The target was a CENP-V/GFA domain-containing protein from Alphaproteobacteria.

Target sequence: MSEQHEGGCLCGATRYVFSGAPRFAIRCYCRDCQRVSGGGHAPQIAVGRDGLTVTGALKIHRRTAESGSDLEFGFCGECGSPLTKSTSRAPEIAFLYVGSLDNPAIVAEFKPVFEAARQPWDQG

Starting binder: GFTPEQLVLMAKTLGPDNVQDVRKLLEEAVKTGDKDVIREVVKELKKSKKPKVKALVKEYADKYLNNQ

Predicted complex (target, then binder):
Amino acid sequence: MSEQHEGGCLCGATRYVFSGAPRFAIRCYCRDCQRVSGGGHAPQIAVGRDGLTVTGALKIHRRTAESGSDLEFGFCGECGSPLTKSTSRAPEIAFLYVGSLDNPAIVAEFKPVFEAARQPWDQG
Amino acid sequence: GFTPEQLVLMAKTLGPDNVQDVRKLLEEAVKTGDKDVIREVVKELKKSKKPKVKALVKEYADKYLNNQ
Repeated sequence: MSEQHEGGCLCGATRYVFSGAPRFAIRCYCRDCQRVSGGGHAPQIAVGRDGLTVTGALKIHRRTAESGSDLEFGFCGECGSPLTKSTSRAPEIAFLYVGSLDNPAIVAEFKPVFEAARQPWDQG
Repeated sequence: GFTPEQLVLMAKTLGPDNVQDVRKLLEEAVKTGDKDVIREVVKELKKSKKPKVKALVKEYADKYLNNQ
């Protein structure tokens, strides 16, 4: 049996559960992640979509990246908390924003990515 | 570091499109010493439309996959 982990939005209206270990963890410094998170970067984990169930008030914002990939940004429709991200290039994967985990400490290590867009004030 | 499977997934899911980020992923793939991993990462990174990225990916493909 795979271990299960849970998370959700600030207000509790949107929740998720996923099973299994995160495939990888990153701190993403790209401009999209800055805008979505409201900070200088967005810590996130990649999980298998097959083990992920989201319930409640999830809303999806869709856009096409310059590369041609279709992106979906999932957030709580009641409070706005960013929760998920997915890409058409890897439909078997979903990203979860680490701040939305009930127990963020399950993520021990992050690799920074897209550091070319890192803001000078974001030193961490 | 990242496992071989993680590196391929990162190349596939993140779609880096600047020289600095692409070089980082290529160097991690080379560190594995596994030509299949290098080939898969190169395959995904070749999808970039930017000339400097294409040239960098070709450089690594030529250097590490040339005996194919």

Every structure and every effect on binding described here was a computed prediction, and none was measured.

With N18D, Q20E and K46E in place, the binder was predicted to bind about as well as before. Its Asn18 and Gln20 only grazed the target's Ala116; Asp18 still did, while Glu20 lost touch. Position 46 made no lasting contact as either residue. The starting binder remained the working design.

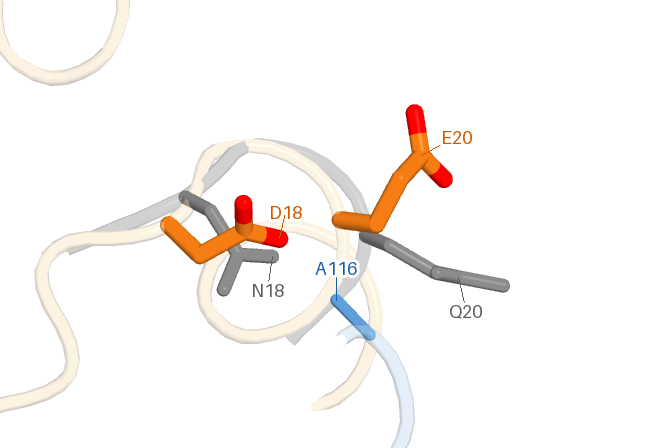
N18D and Q20E near the target's Ala116, with old side chains in gray, new ones in orange and target residues in blue. Throughout, dashed lines are the polar contacts of just the one model drawn; the description keeps to bonds found in a majority of the models.

For M10K, the short version was weaker predicted binding. Met10, on the binder's first helix, had rested against the target's Phe24, and with lysine there the binder could not be placed reliably. A charge was presumably a poor partner for that aromatic surface, and the methionine stayed.

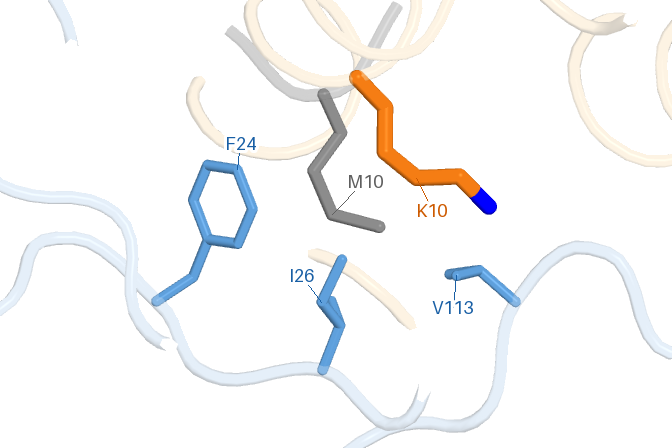
M10K with the target's Phe24, Ile26 and Val113.

For K24Y with T32S, the computed call was essentially unchanged binding, and neither was kept. The binder's Tyr24 gave up the lysine's salt bridge to the target's Glu115, while position 32 stayed off the interface. The binder shifted, losing the bridge from its Lys12 to the target's Glu92 but bringing its Phe2 onto the target's Ile26 and Val113. Gains and losses may have cancelled.

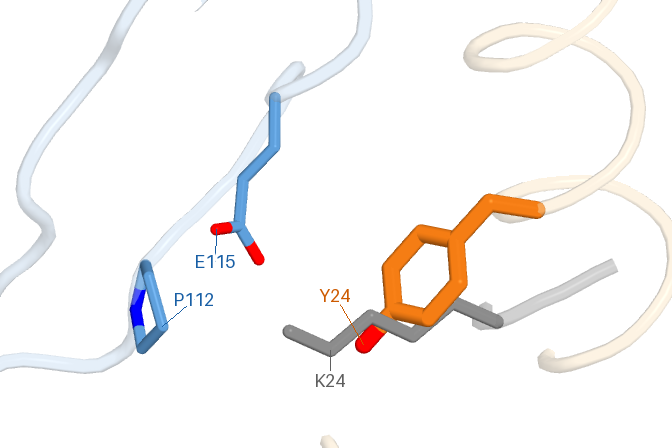
K24Y with the target's Pro112 and Glu115.

The G15E variant was predicted to bind more strongly. Gly15, in the loop after the binder's first helix, had merely brushed the target's Arg89. Glutamate lay against that arginine, formed a salt bridge with it, and hydrogen-bonded to the target's Ser67 and Ser69. A positive charge beside hydroxyl donors makes a natural site for a carboxylate, which probably explained the gain. This became the working design.

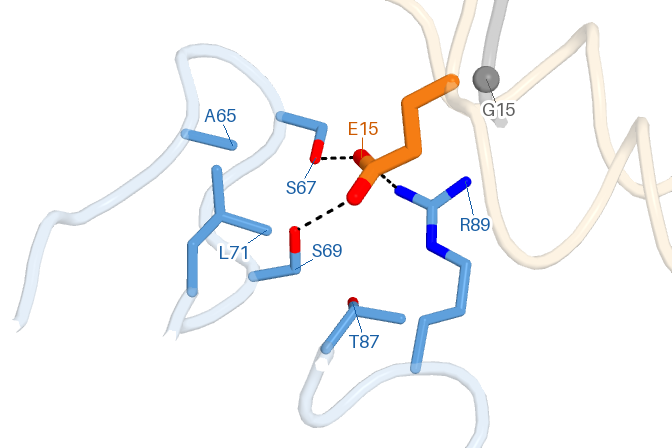
G15E among target residues including Ser67, Ser69 and Arg89.

After L9M, L14M and D21M, the modelled affinity was lower, and the mutations were dropped. The binder's Met9 lost the leucine's contact with the target's Arg23, and its Met14 no longer reached the target's Phe95. Its Met21 added packing but could not keep the aspartate's hydrogen bond to the target's Glu115 backbone. The salt bridge from the binder's Glu15 also broke. No single mutation could be blamed.

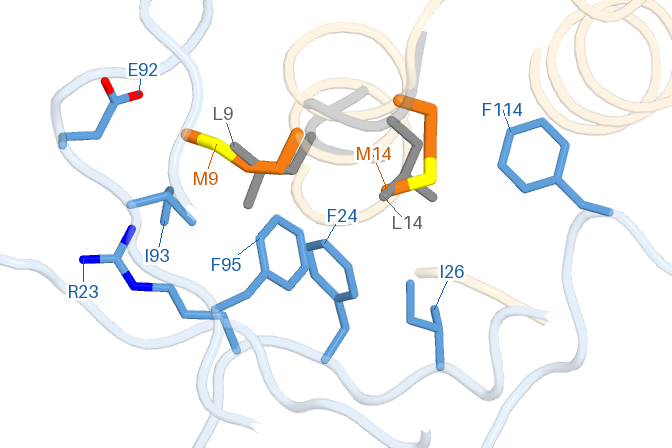
L9M and L14M with target residues including Arg23, Phe24, Ile26, Phe95 and Phe114.

Versus the working design, F2Y with E44H was expected to bind better, and both were carried forward. The contacts offered little explanation. The binder's Tyr2 stayed against the target's Lys111 but left Ile26, and its His44 kept the backbone hydrogen bond to the target's Arg89. Farther off, the binder's Asp21 regained a hydrogen bond to the target's Phe114 backbone.

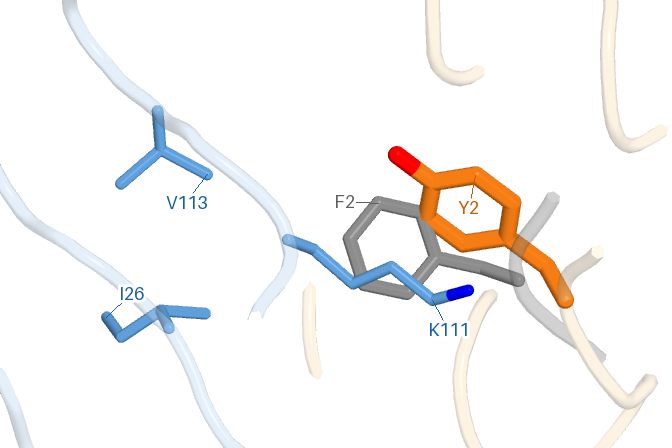
F2Y with the target's Ile26, Lys111 and Val113.

With L25F in place, predicted binding stayed about the same. Neither leucine nor phenylalanine at this position on the binder's second helix held a contact with the target, and the working design kept the leucine.

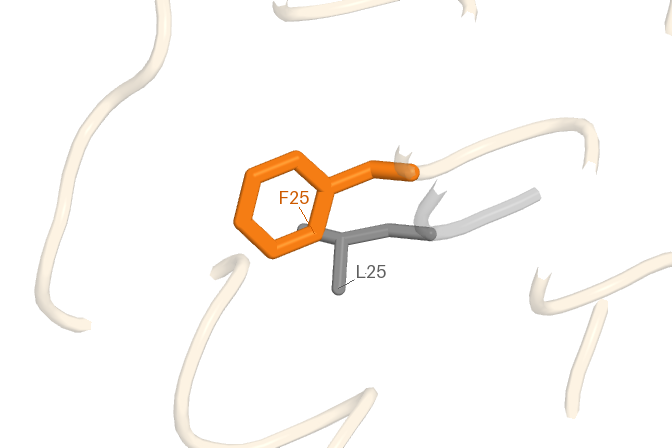
L25F, with no target residue close enough to be drawn.

K12Y, in short, was predicted to bind worse. The binder's Tyr12 still lay against the target's Arg89 and Ala90, but the lysine's salt bridge to the target's Glu92 became a hydrogen bond, and its backbone hydrogen bond to Arg89 disappeared. A neutral hydroxyl apparently could not stand in for the positive charge, and Lys12 was retained.

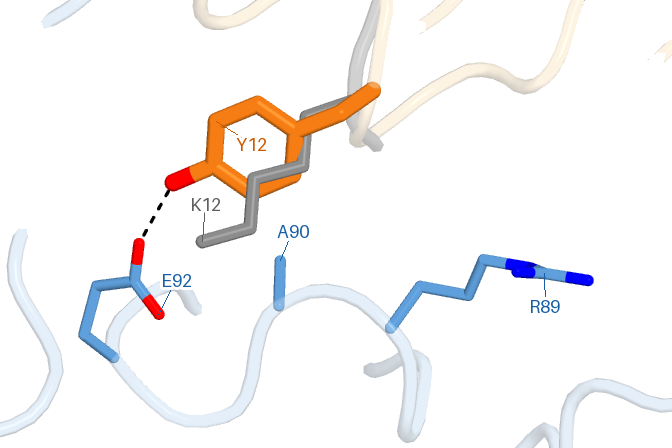
K12Y with the target's Arg89, Ala90 and Glu92.

On L9E, the computed call was weakened binding relative to the working design. The binder's Leu9 had nestled against the target's Arg23, Phe24 and Ile93. Glutamate gained a salt bridge to the arginine but still sat against the hydrophobic pair, where stripping water from a carboxylate probably cost more than the bridge returned. The leucine stayed.

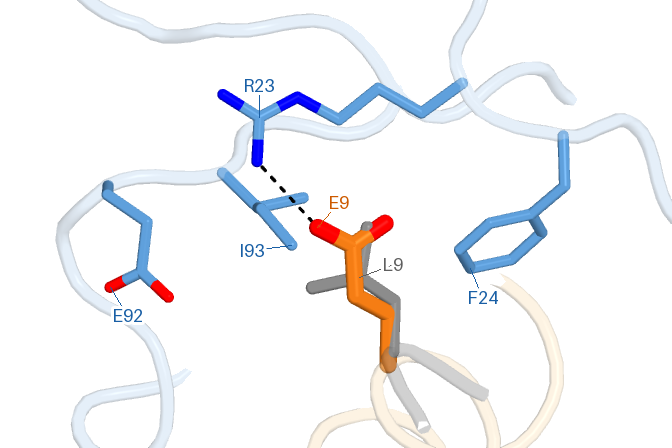
L9E with the target's Arg23, Phe24, Glu92 and Ile93.

The K12M variant was expected to bind less strongly and was set aside. The binder's Met12 touched only the target's Ala90, having lost both Arg89 and the salt bridge to Glu92. Methionine is roughly lysine's shape without the charge, so this step strengthened the inference that the charge mattered.

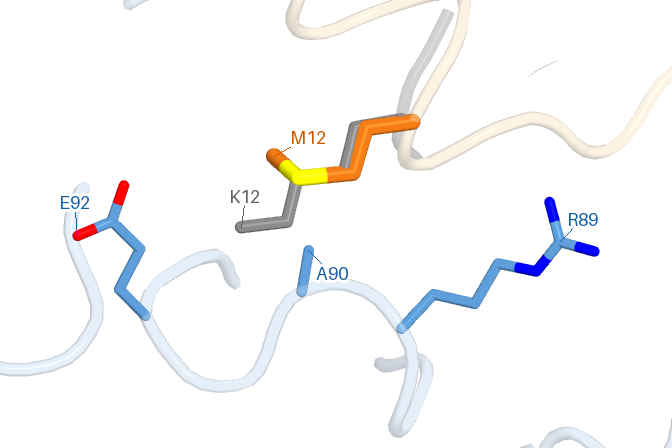
K12M with the target's Arg89, Ala90 and Glu92.

After E5Q and A11K, the predicted affinity was far lower, and neither was kept. The binder's Gln5 lost the glutamate's salt bridge to the target's Arg23. Its Ala11 had skimmed the target's Arg89, whereas Lys11 skimmed the target's Lys111 instead. Neighbouring contacts rearranged too, with the binder's Gln6 leaving the target's Phe24 and its Tyr2 arriving there. The first helix seemed to have been reseated, though either mutation could have been responsible.

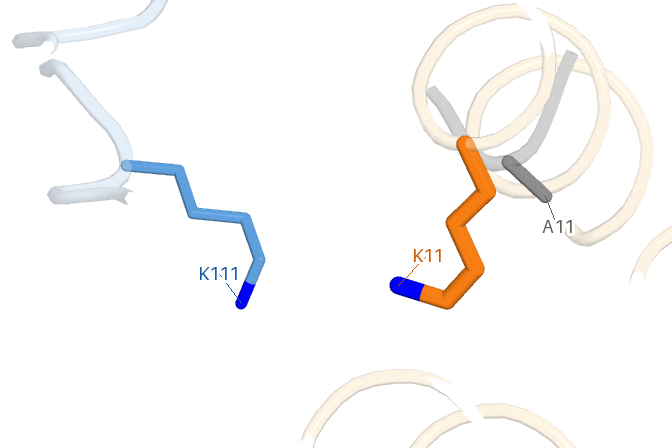
A11K with the target's Lys111.

Against the working design, the combination of E5R, L9D and A11T was modelled as binding worse and was discarded. The binder's Arg5 turned a salt bridge with the target's Arg23 into a meeting of like charges. Its Asp9 bridged to Arg23 instead, but sat against the target's Phe24 and Ile93 and near the negative Glu92. Position 11 remained marginal. Either charge change could have hurt, and the acid at position 9 echoed L9E.

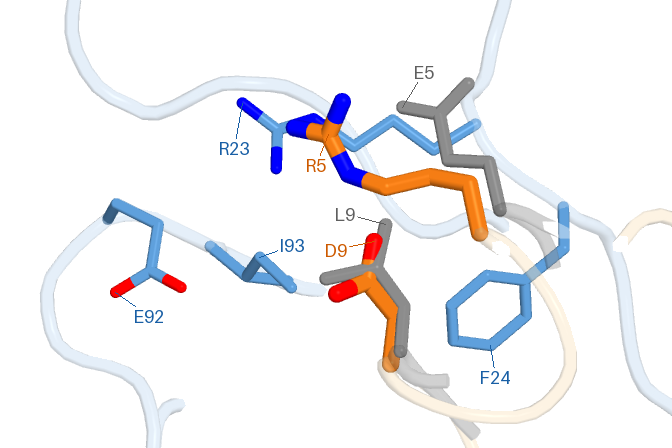
L9D and E5R with the target's Arg23, Phe24, Glu92 and Ile93.

With D17E, V22A and L25F in place, the binder was predicted to bind better and became the working design. This time its Phe25 reached the target's Phe114. Its Glu17 remained near the like-charged Glu66 of the target, and position 22 stayed out of contact. The binder's Asp21 moved a hydrogen bond from the backbone of the target's Phe114 to that of Ala116, and its Lys49 met the target's Ser67. Since L25F alone had changed little, the companion mutations seemed to matter; perhaps the smaller Ala22 let the helix settle differently.

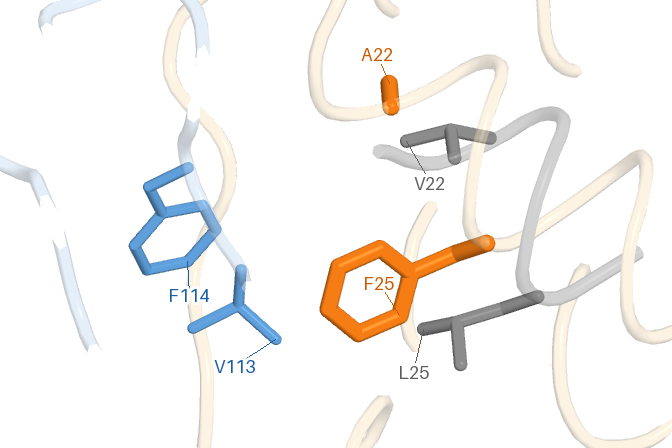
L25F and V22A with the target's Val113 and Phe114.

The short version for Y2F, Q20G and K47Y was poorer predicted binding, so none was adopted. The binder's Phe2 added a contact with the target's Phe24, and its Tyr47 replaced a like-charge approach to the target's Arg89 with packing. However, its Gly20 lost the target's Ala116, and its Asp21 and Lys24 lost hydrogen bonds to the target's backbone. Glycine may have loosened the second helix, although this step did not isolate it.

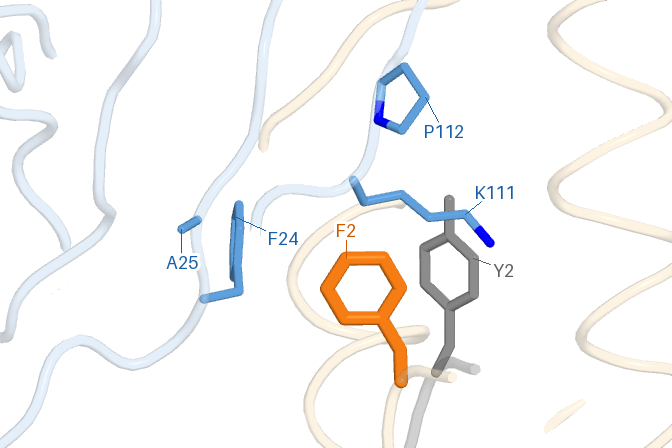
Y2F with the target's Phe24, Ala25, Lys111 and Pro112.

For N18I with Q20W, the computed call was weaker binding, and the working design stood. Both new side chains leaned on the target's Ala116, which the binder's Gln20 had already contacted and its Asn18 had grazed. Meanwhile, the binder's Ala11 and Lys24 lost hydrogen bonds to the target's Arg89 and Pro112, respectively. Extra bulk at this edge may have disturbed the fit elsewhere.

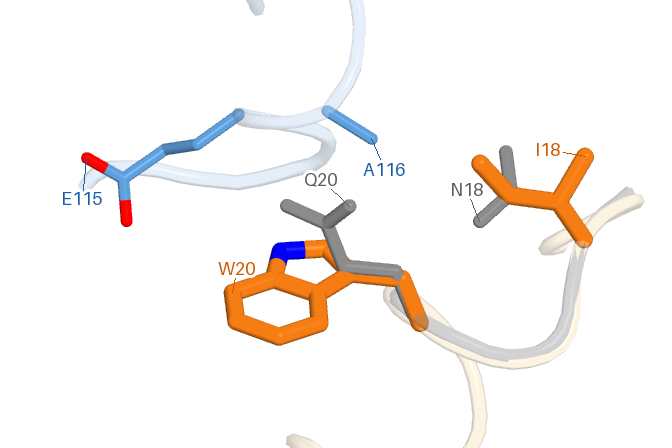
Q20W and N18I with the target's Glu115 and Ala116.

The variant carrying Q6E and D21P was predicted to bind much less strongly and was rejected. The binder's Glu6 traded packing against the target's Phe24 for a salt bridge to Lys111. Its Pro21 still touched the target's Phe114 but lost the aspartate's hydrogen bonds to the backbone of Glu115 and Ala116, and its Leu14 came away from the target's Ile26 and Phe95. Proline could have distorted the second helix, but Q6E may have shared the blame.

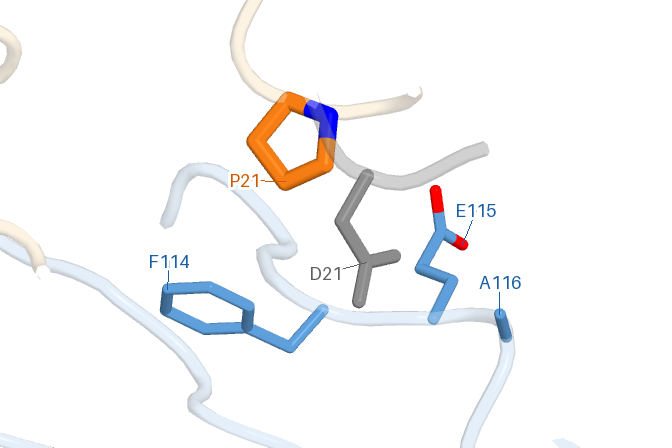
D21P with the target's Phe114, Glu115 and Ala116.

After A11L, K12G and D21E, the expected affinity was far lower, and these too were dropped. The binder's positions 11 and 12 lost their backbone hydrogen bonds to the target's Arg89, and glycine removed the salt bridge to the target's Glu92. The binder's longer Glu21 kept a hydrogen bond to the target's backbone at Ala116 but not at Glu115. Losing Lys12 fitted the earlier steps, though it need not have accounted for the whole fall.

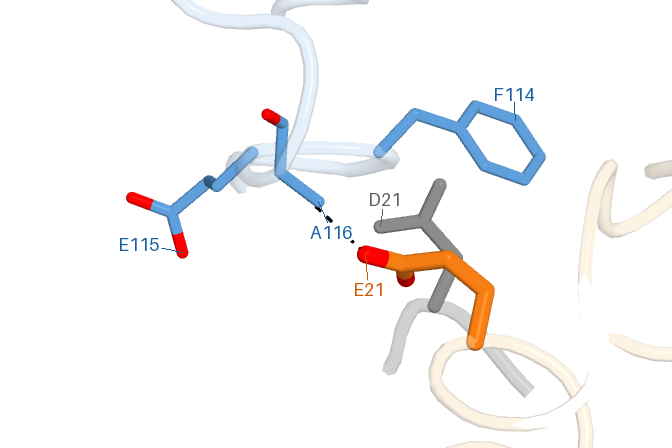
D21E with the target's Phe114, Glu115 and Ala116.

The best design overall carried F2Y, G15E, D17E, V22A, L25F and E44H. It was predicted to bind far better than the starting binder, with a confidently modelled interface.

Final binder: GYTPEQLVLMAKTLEPENVQDARKFLEEAVKTGDKDVIREVVKHLKKSKKPKVKALVKEYADKYLNNQ

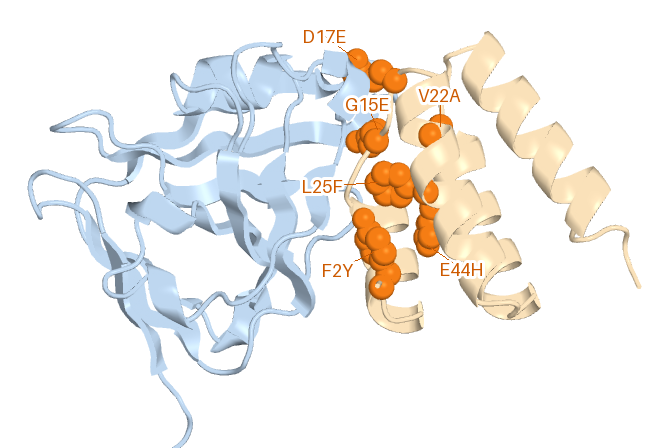
The whole final complex, with the target in pale blue, the binder in pale orange and side chains that differ from the start as orange spheres.

The predictions favored a hydrophobic centre, with the binder's Leu9 and Met10 on the target's Phe24, and its Leu14 against the target's Ile26, Phe95, Val113 and Phe114. Around that centre they favored well-matched charges. The clearest were a glutamate at binder position 15, facing the target's Ser67, Ser69 and Arg89, and a lysine at position 12, facing the target's Glu92. Support for the binder's Glu5 beside the target's Arg23, and for its Asp21 along the target's backbone, came only from combined mutations. Likewise, the binder's Tyr2 and His44 were favored as a pair, and its Phe25 only alongside Glu17 and Ala22.

The predictions argued against putting a charge in the hydrophobic centre, even when it made a salt bridge, and against neutralizing the binder's Lys12. More tentatively, they disfavored larger residues at binder position 11, added hydrophobic bulk at 18 and 20, and glycine or proline early in the second helix.